# Side-chain swaps in a minibinder against a Clostridium GntR-type protein

The target was a Clostridium protein containing a GntR-type helix-turn-helix domain. The site combined a loop near its N terminus with a second loop and the helices flanking it.

Target sequence: MLIEIQFDSETPIYMQIRNEIVKAIATGKLKDGDGLPSVRQMSSMIEVNLHTINKAYNILKSEGYVQIDRRKGVIVKVDKKESYKTEFEEKMELILSESFLMGISEEEVLKRVKENFKKFSKED

Starting minibinder, 84 residues: SGMFERMLEREKKHKEEITDPEIKAKVQKLLNEIEPLVEKLKRGGLSDGEREKVEDKLNVLFNQVELLVHEGRIAKRRAEEAAQ

Computed backbone of the complex, before any changes:
């Protein structure tokens, strides 16, 4: 599994890791029940200290994207939370408001939505 | 040991981008603690237990550097915005 980190970004590294894993799950690059690399393995792969990796994994667990499996370590397991619907609505309204003010058309927004949903896996 | 050496070089570059002198000094102090530990790993000759202790310390120090570098980027952006 390859995660690209932008070390010069203002986005914290633990958030970048969290974001890349969420996207990998959504696109099917990581499937339900797949094991993530161990904290030590991930640290070695992307050259980031262990505590930053552990923070990212704890956030993923808290947000319901992964779980601890006693045999496999951290595994993909999406817990679909009903409370996310309200969070989704609020985030969508804000990003669309910002987009409108910055001159992004409805047509471009719809195009981006369609392109992203084409990338997402459908559960088989 | 190669990984920590590359991490050290990366953070040295990040430190040079920091404009807040207090934050930059804190990062430099941590890098001064990191450098001899990286050299110790590079030279080799450590037992498995000794190597683990050095690596544990390095992970703690690099985490502290990462937090300060992030803080330094925020401070730089705010200073640039105030100067507009």
């Amino acid at each position: 599994m390859l995660i690209e980190i932008q070390f010069d970004s203002e986005t914290p590294i633990y958030m970048q890791i969290r974001n890349e894993i969420v996207k990998a799950i959504a696109t099917g690059k990581l499937k339900d029940g797949d094991g993530l690399p161990s904290v030590r393995q991930m640290s070695s792969m992307i050259e980031v200290n262990l505590h930053t990796i552990n923070k990212a994994y704890n956030i993923l667990k808290s947000e319901g994207y992964v779980q601890i499996d006693r045999r496999k370590g951290v595994i993909v397991k999406v817990d679909k939370k009903e409370s996310y619907k309200t969070e989704f609505e609020e985030k969508m309204e804000l990003i669309l408001s910002e987009s409108f003010l910055m001159g992004i058309s409805e047509e471009e927004v719809l195009k981006r939505v369609k392109e992203n949903f084409k990338k997402f896996s459908k559960e088989d | 040991s190669g990984m920590f050496e590359r991490m050290l070089e990366r953070e040295k570059k990040h430190k040079e981008e920091i404009t807040d002198p207090e934050i930059k000094a804190k990062v430099q102090k941590l890098l001064n603690e990191i450098e001899p530990l990286v050299e110790k790993l590079k030279r080799g000759g450590l037992s498995d237990g000794e190597r683990e202790k050095v690596e544990d310390k390095l992970n703690v120090l690099f985490n502290q550097v990462e937090l300060l570098v992030h803080e330094g980027r925020i401070a730089k952006r705010r200073a640039e915005e105030a100067a507009q």

Helix 1 of the binder lay against target F7, S44 and E47 to N49. Helix 3 ran from target N49 to T52 across I13 and P12 to the acidic loop residues D8 and E10.

All structures were predicted, and effects on binding were inferred from how their interfaces scored, with nothing measured. Each variant was built on and compared with the current lead, initially the starting design.

## N59H

Binder N59, on helix 3, rested against target L50 and hydrogen-bonded to its backbone. Histidine here was predicted to strengthen binding, and the variant became the current lead. H59 kept both interactions and also packed against target N49, so the ring probably added contact surface while still serving as a hydrogen-bond partner.

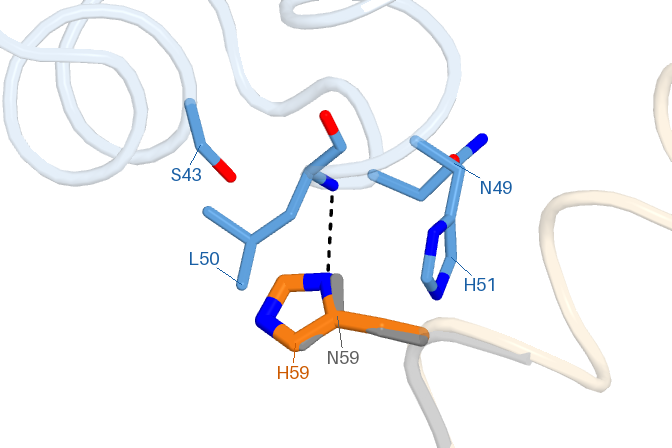
N59H beside target S43, N49, L50 and H51, with the old side chain gray, the new one orange and target residues blue. Throughout, dashed lines are the polar contacts of just the one model drawn; the description keeps to bonds found in a majority of the models.

## E66S

Binder E66, further along helix 3, touched target I13 and T52 and hydrogen-bonded to N49 and T52. The serine variant scored below the current lead. S66 only grazed I13 and N49, and binder N63 lost a hydrogen bond to target T52. Serine was probably too short to reach the glutamate's partners.

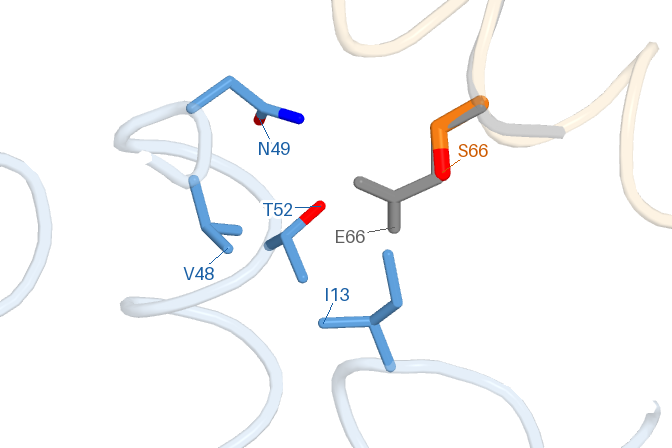
E66S with target I13, V48, N49 and T52.

## E66F

The same glutamate, which bridged target N49 and T52, was swapped for phenylalanine. The predicted loss was large, and the binder could not be placed reliably. A bulky ring lacking the carboxylate's hydrogen-bond acceptors probably suited this polar spot poorly.

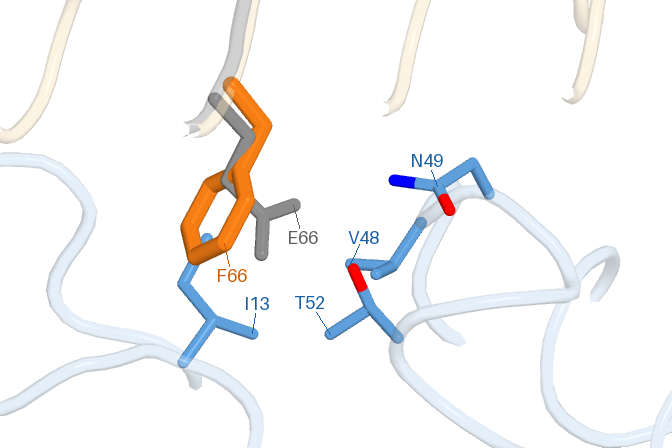
E66F near target I13, V48, N49 and T52.

## D56W and E66L

Binder D56, which only brushed target R40, became tryptophan, while E66, the partner of target N49 and T52, became leucine. This variant was predicted to bind far worse and gave no dependable pose. Leucine could not supply the glutamate's hydrogen bonds, although the tryptophan may also have contributed.

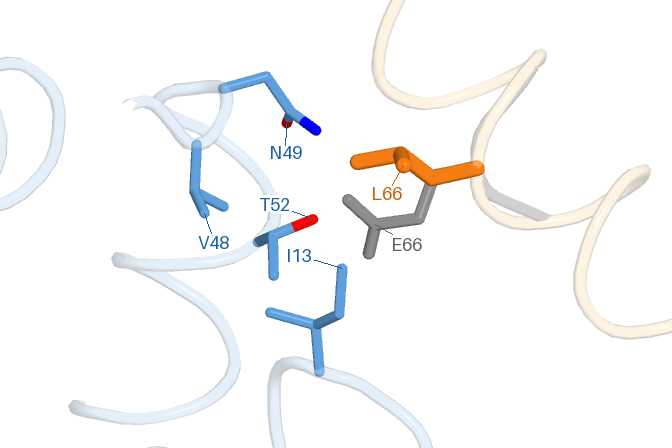
E66L overlaid on the current lead's pose, with target I13, V48, N49 and T52.

## M3Q

On helix 1, binder M3 lay against target S44 and E47. Glutamine in its place was predicted to weaken binding greatly, leaving the binder's position uncertain. The side chains are similar in length, so methionine's nonpolar character may have mattered.

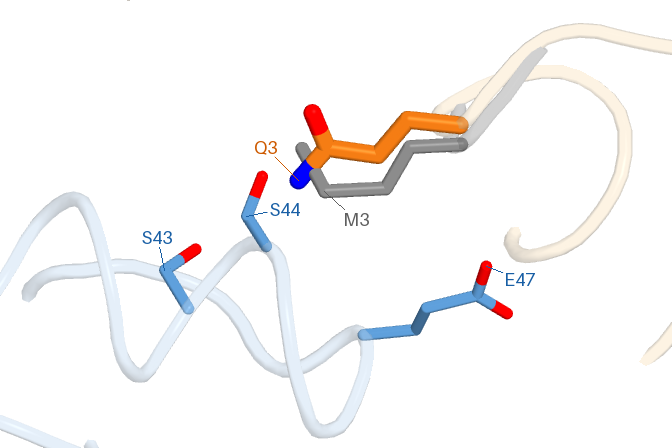
M3Q superimposed on the current lead's pose, beside target S43, S44 and E47.

## M3R and E66R

Arginine replaced both binder M3, next to target S44 and E47, and binder E66, bonded to target N49 and T52. The pair scored far below the current lead, with no trustworthy placement. Either a charge at the methionine's packing site or the charge reversal at position 66 could have been responsible.

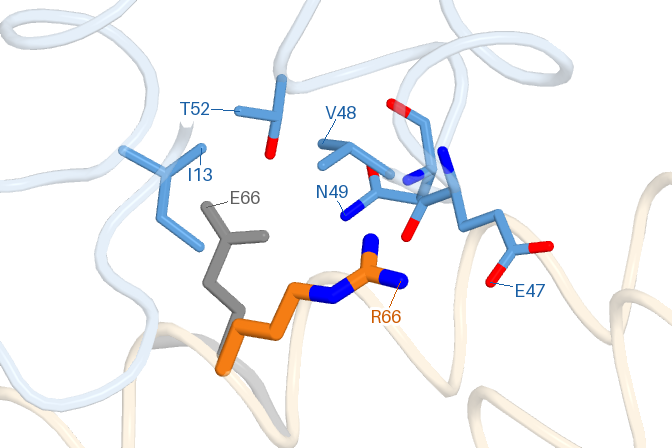
E66R laid onto the current lead's pose, with target I13, E47, V48, N49 and T52.

## K57R

Binder K57, on helix 3, had no consistent contact with the target. Swapping it for arginine left predicted binding about the same, and the swap was not kept. R57 found no steady partner either, as might be expected of a conservative change outside the interface.

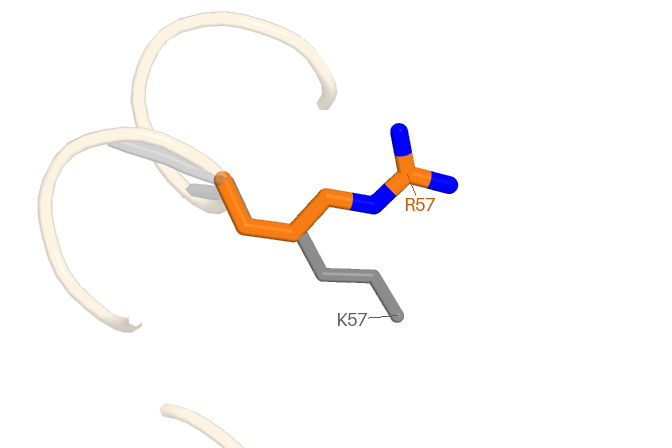
K57R, with no target residue near enough to draw.

## F62W

Binder F62, on helix 3, made only glancing contact with target N49. Enlarging it to tryptophan brought a large predicted loss and an unreliable pose. That light contact did not explain the result, though the bigger ring may have crowded the interface or disturbed the binder's own packing.

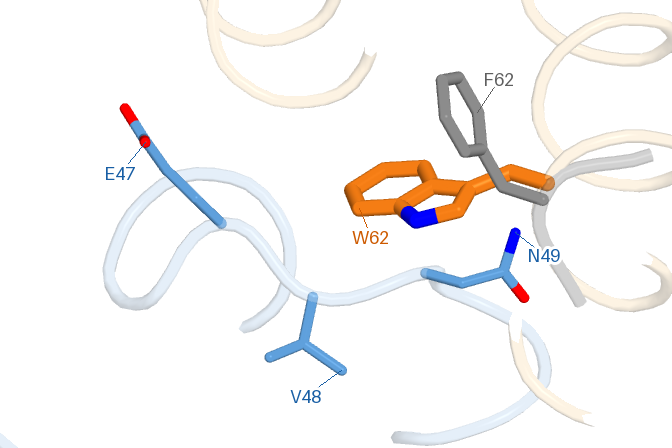
F62W alongside target E47, V48 and N49.

## H59Q

Binder H59, which contacted target N49 and L50 and hydrogen-bonded to the L50 backbone, became glutamine. The variant was predicted to bind much worse, and no clear pose emerged. Since asparagine and histidine had both made that bond, the longer, more flexible glutamine may have positioned its polar group poorly.

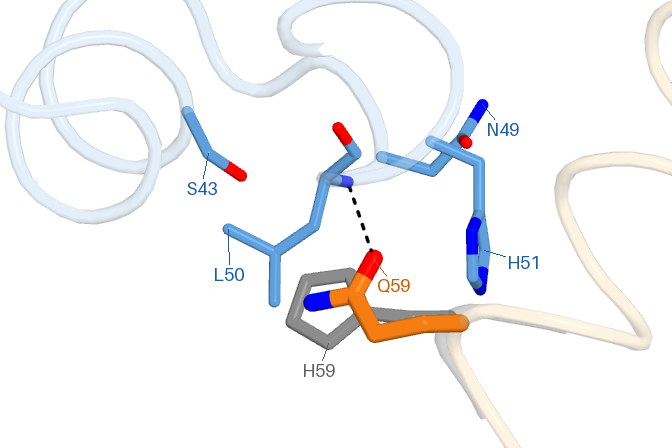
H59Q with target S43, N49, L50 and H51.

## H59L

Leucine was then put in place of binder H59, against target N49 and L50. It scored far below the current lead and could not be docked with confidence. A leucine side chain can pack but cannot hydrogen-bond to the L50 backbone, which plausibly contributed.

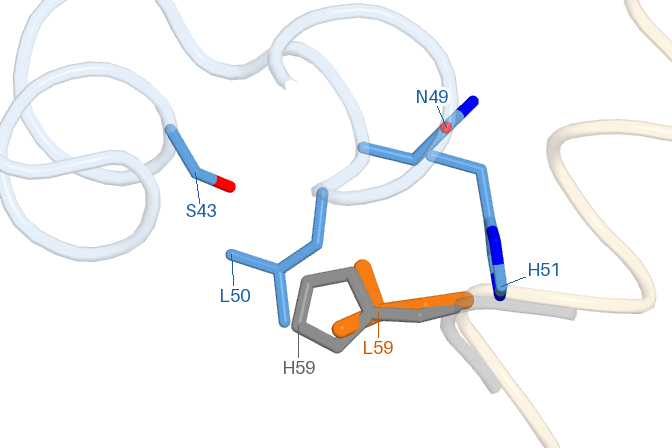
H59L near target S43, N49, L50 and H51.

## R77F

Binder R77, late in helix 3, lay against target E10 and formed a salt bridge with it. Phenylalanine here was predicted to weaken binding sharply, and the pose became uncertain. A rigid hydrophobic ring may have been unwelcome beside the acidic loop, so the missing salt bridge was not necessarily the cause.

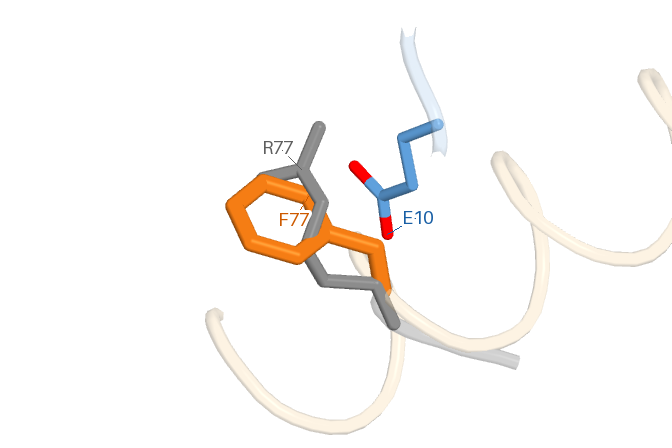
R77F overlaid on the current lead's pose, beside target E10.

## R73I

Binder R73, on helix 3, touched target D8 and hydrogen-bonded to the backbones of F7 and D8. The swap to isoleucine gave a predicted gain and was carried forward. I73 lost those bonds but still packed against D8, while binder R77 gained a hydrogen bond to the D8 backbone. The compact side chain may have made room for R77 to approach the loop.

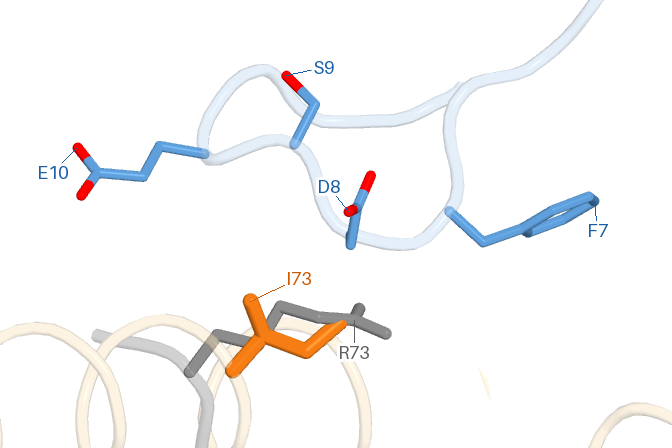
R73I with target F7, D8, S9 and E10.

## R6E

Binder R6, on helix 1, leaned on target E47 in a salt bridge. With glutamate there, the variant was predicted to bind far worse and had no well-defined placement. The likely reason was that an attractive charge pair had become a repulsive one.

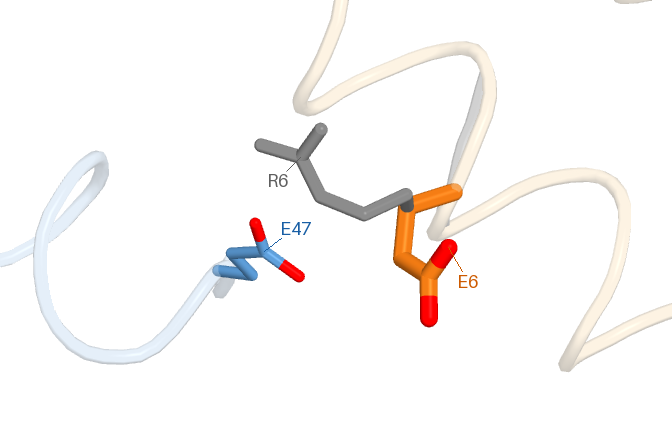
R6E superimposed on the current lead's pose, next to target E47.

## N63Y and L67E

Binder N63, which touched target N49 and H51 and hydrogen-bonded to T52, became tyrosine. One turn along helix 3, L67, with no regular target contact, became glutamate. The variant scored about level with the current lead and was not adopted. Y63 packed against N49, H51 and T52 without the hydrogen bond, and E67 just reached target K55. Added packing may have offset the lost bond, but the two swaps' effects could not be separated.

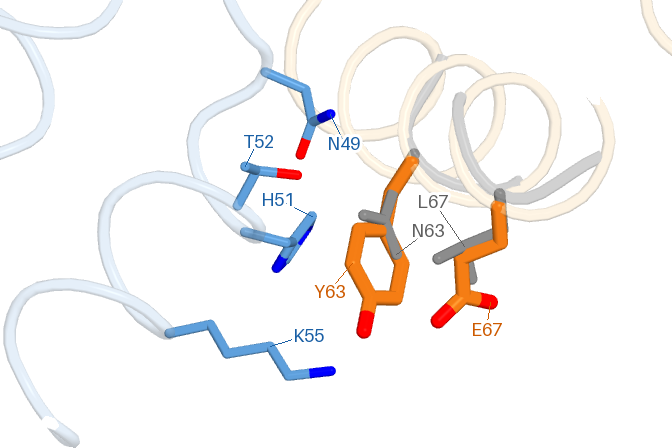
N63Y and L67E with target N49, H51, T52 and K55.

## M3L

Binder M3, resting on target S44 and E47, was changed to leucine. The result was a predicted loss. L3 touched the same residues, but binder E66 no longer packed against target T52. The shorter, branched side chain may have shifted how the binder sat, suggesting that shape mattered along with hydrophobicity.

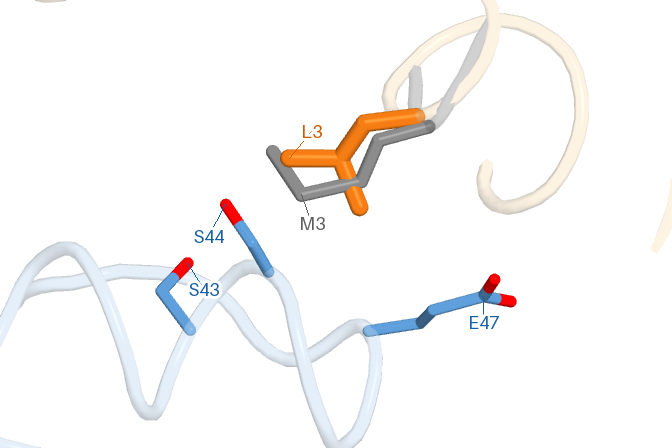
M3L beside target S43, S44 and E47.

## V60A and R77G

Alanine replaced binder V60, which lay against target H51, and glycine replaced R77, now bonded to the target D8 backbone. Predicted binding was essentially unchanged, so the current lead stayed. A60 barely reached H51 and G77 only skimmed target E10, while binder I73 picked up contact with E10. Neither original side chain appeared essential in this background, perhaps because I73 compensated.

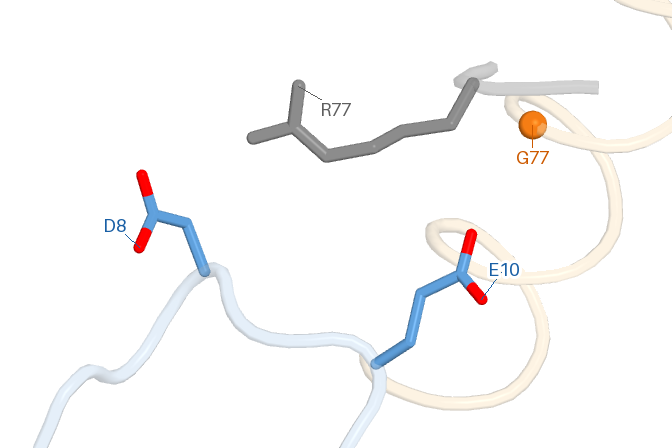
R77G with target D8 and E10.

## E66G and I74A

Binder E66, which engaged target I13, N49 and T52, became glycine, and I74, which touched target E10, became alanine. Together they scored far below the current lead. The binder took a different pose, with G66 faintly contacting target R40 and Q41 and A74 lacking a steady partner. Losing the glutamate's bonds was a plausible cause, though a helix loosened by glycine or reduced packing at position 74 could have contributed.

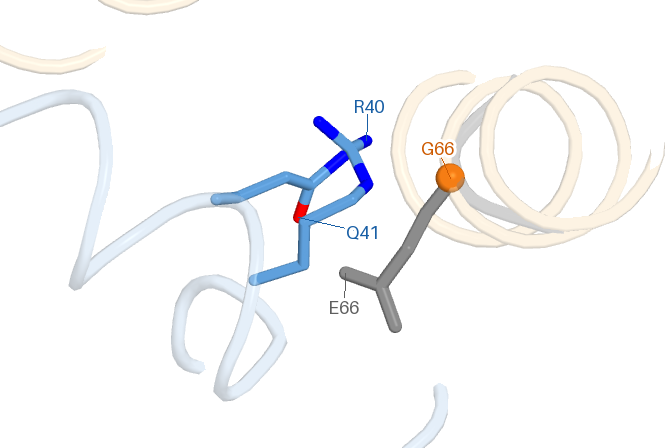
E66G near target R40 and Q41, with the earlier binder laid onto the variant's pose.

## H14L and N63Y

Binder H14, on helix 1 against target F7, became leucine, and N63, which met target N49, H51 and T52, became tyrosine. The pair was predicted to strengthen binding and became the current lead. L14 packed against both F7 and D8, while Y63 lay on N49 and H51 without the hydrogen bond to T52. Leucine plausibly offered the F7 ring a better nonpolar partner, but neither swap was tested alone, so the credit belonged to the pair.

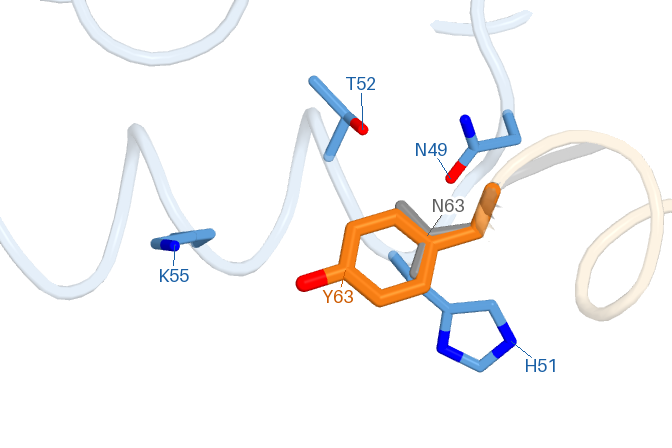
N63Y alongside target N49, H51, T52 and K55.

## The final design: H14L, N59H, N63Y and R73I

That last variant was the best overall. It was predicted to bind far better than the starting design, and its interface was modelled with confidence.

Final sequence: SGMFERMLEREKKLKEEITDPEIKAKVQKLLNEIEPLVEKLKRGGLSDGEREKVEDKLHVLFYQVELLVHEGIIAKRRAEEAAQ

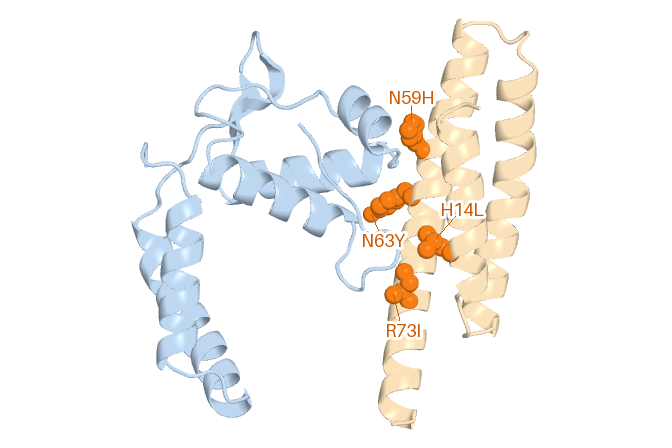
The final complex, with the target pale blue, the binder pale orange and side chains that differ from the start as orange spheres.

## What this target wants from a binder

On helix 3, the predictions favored well-placed polar groups: glutamate at binder position 66 to hydrogen-bond with target N49 and T52, and histidine at 59 to combine packing with a bond to the target L50 backbone. On helix 1, they favored methionine at 3 against target S44 and E47, and a positive arginine at 6 opposite E47. Binder M7, R10 and H70 also sat in the interface but were never varied.

Around these positions, the predictions favored packing side chains: isoleucine at 73 against target D8, and leucine at 14 together with tyrosine at 63, against target F7 and H51 respectively. Target E10 ended up in salt bridges with binder R77 and R78, although R77 had appeared dispensable in one paired swap.

The changes to avoid, by these predictions, were shrinking binder E66 or making it hydrophobic or positive, reversing the charge at 6, putting glutamine or leucine at 3 or 59, and introducing tryptophan at 62 or phenylalanine at 77.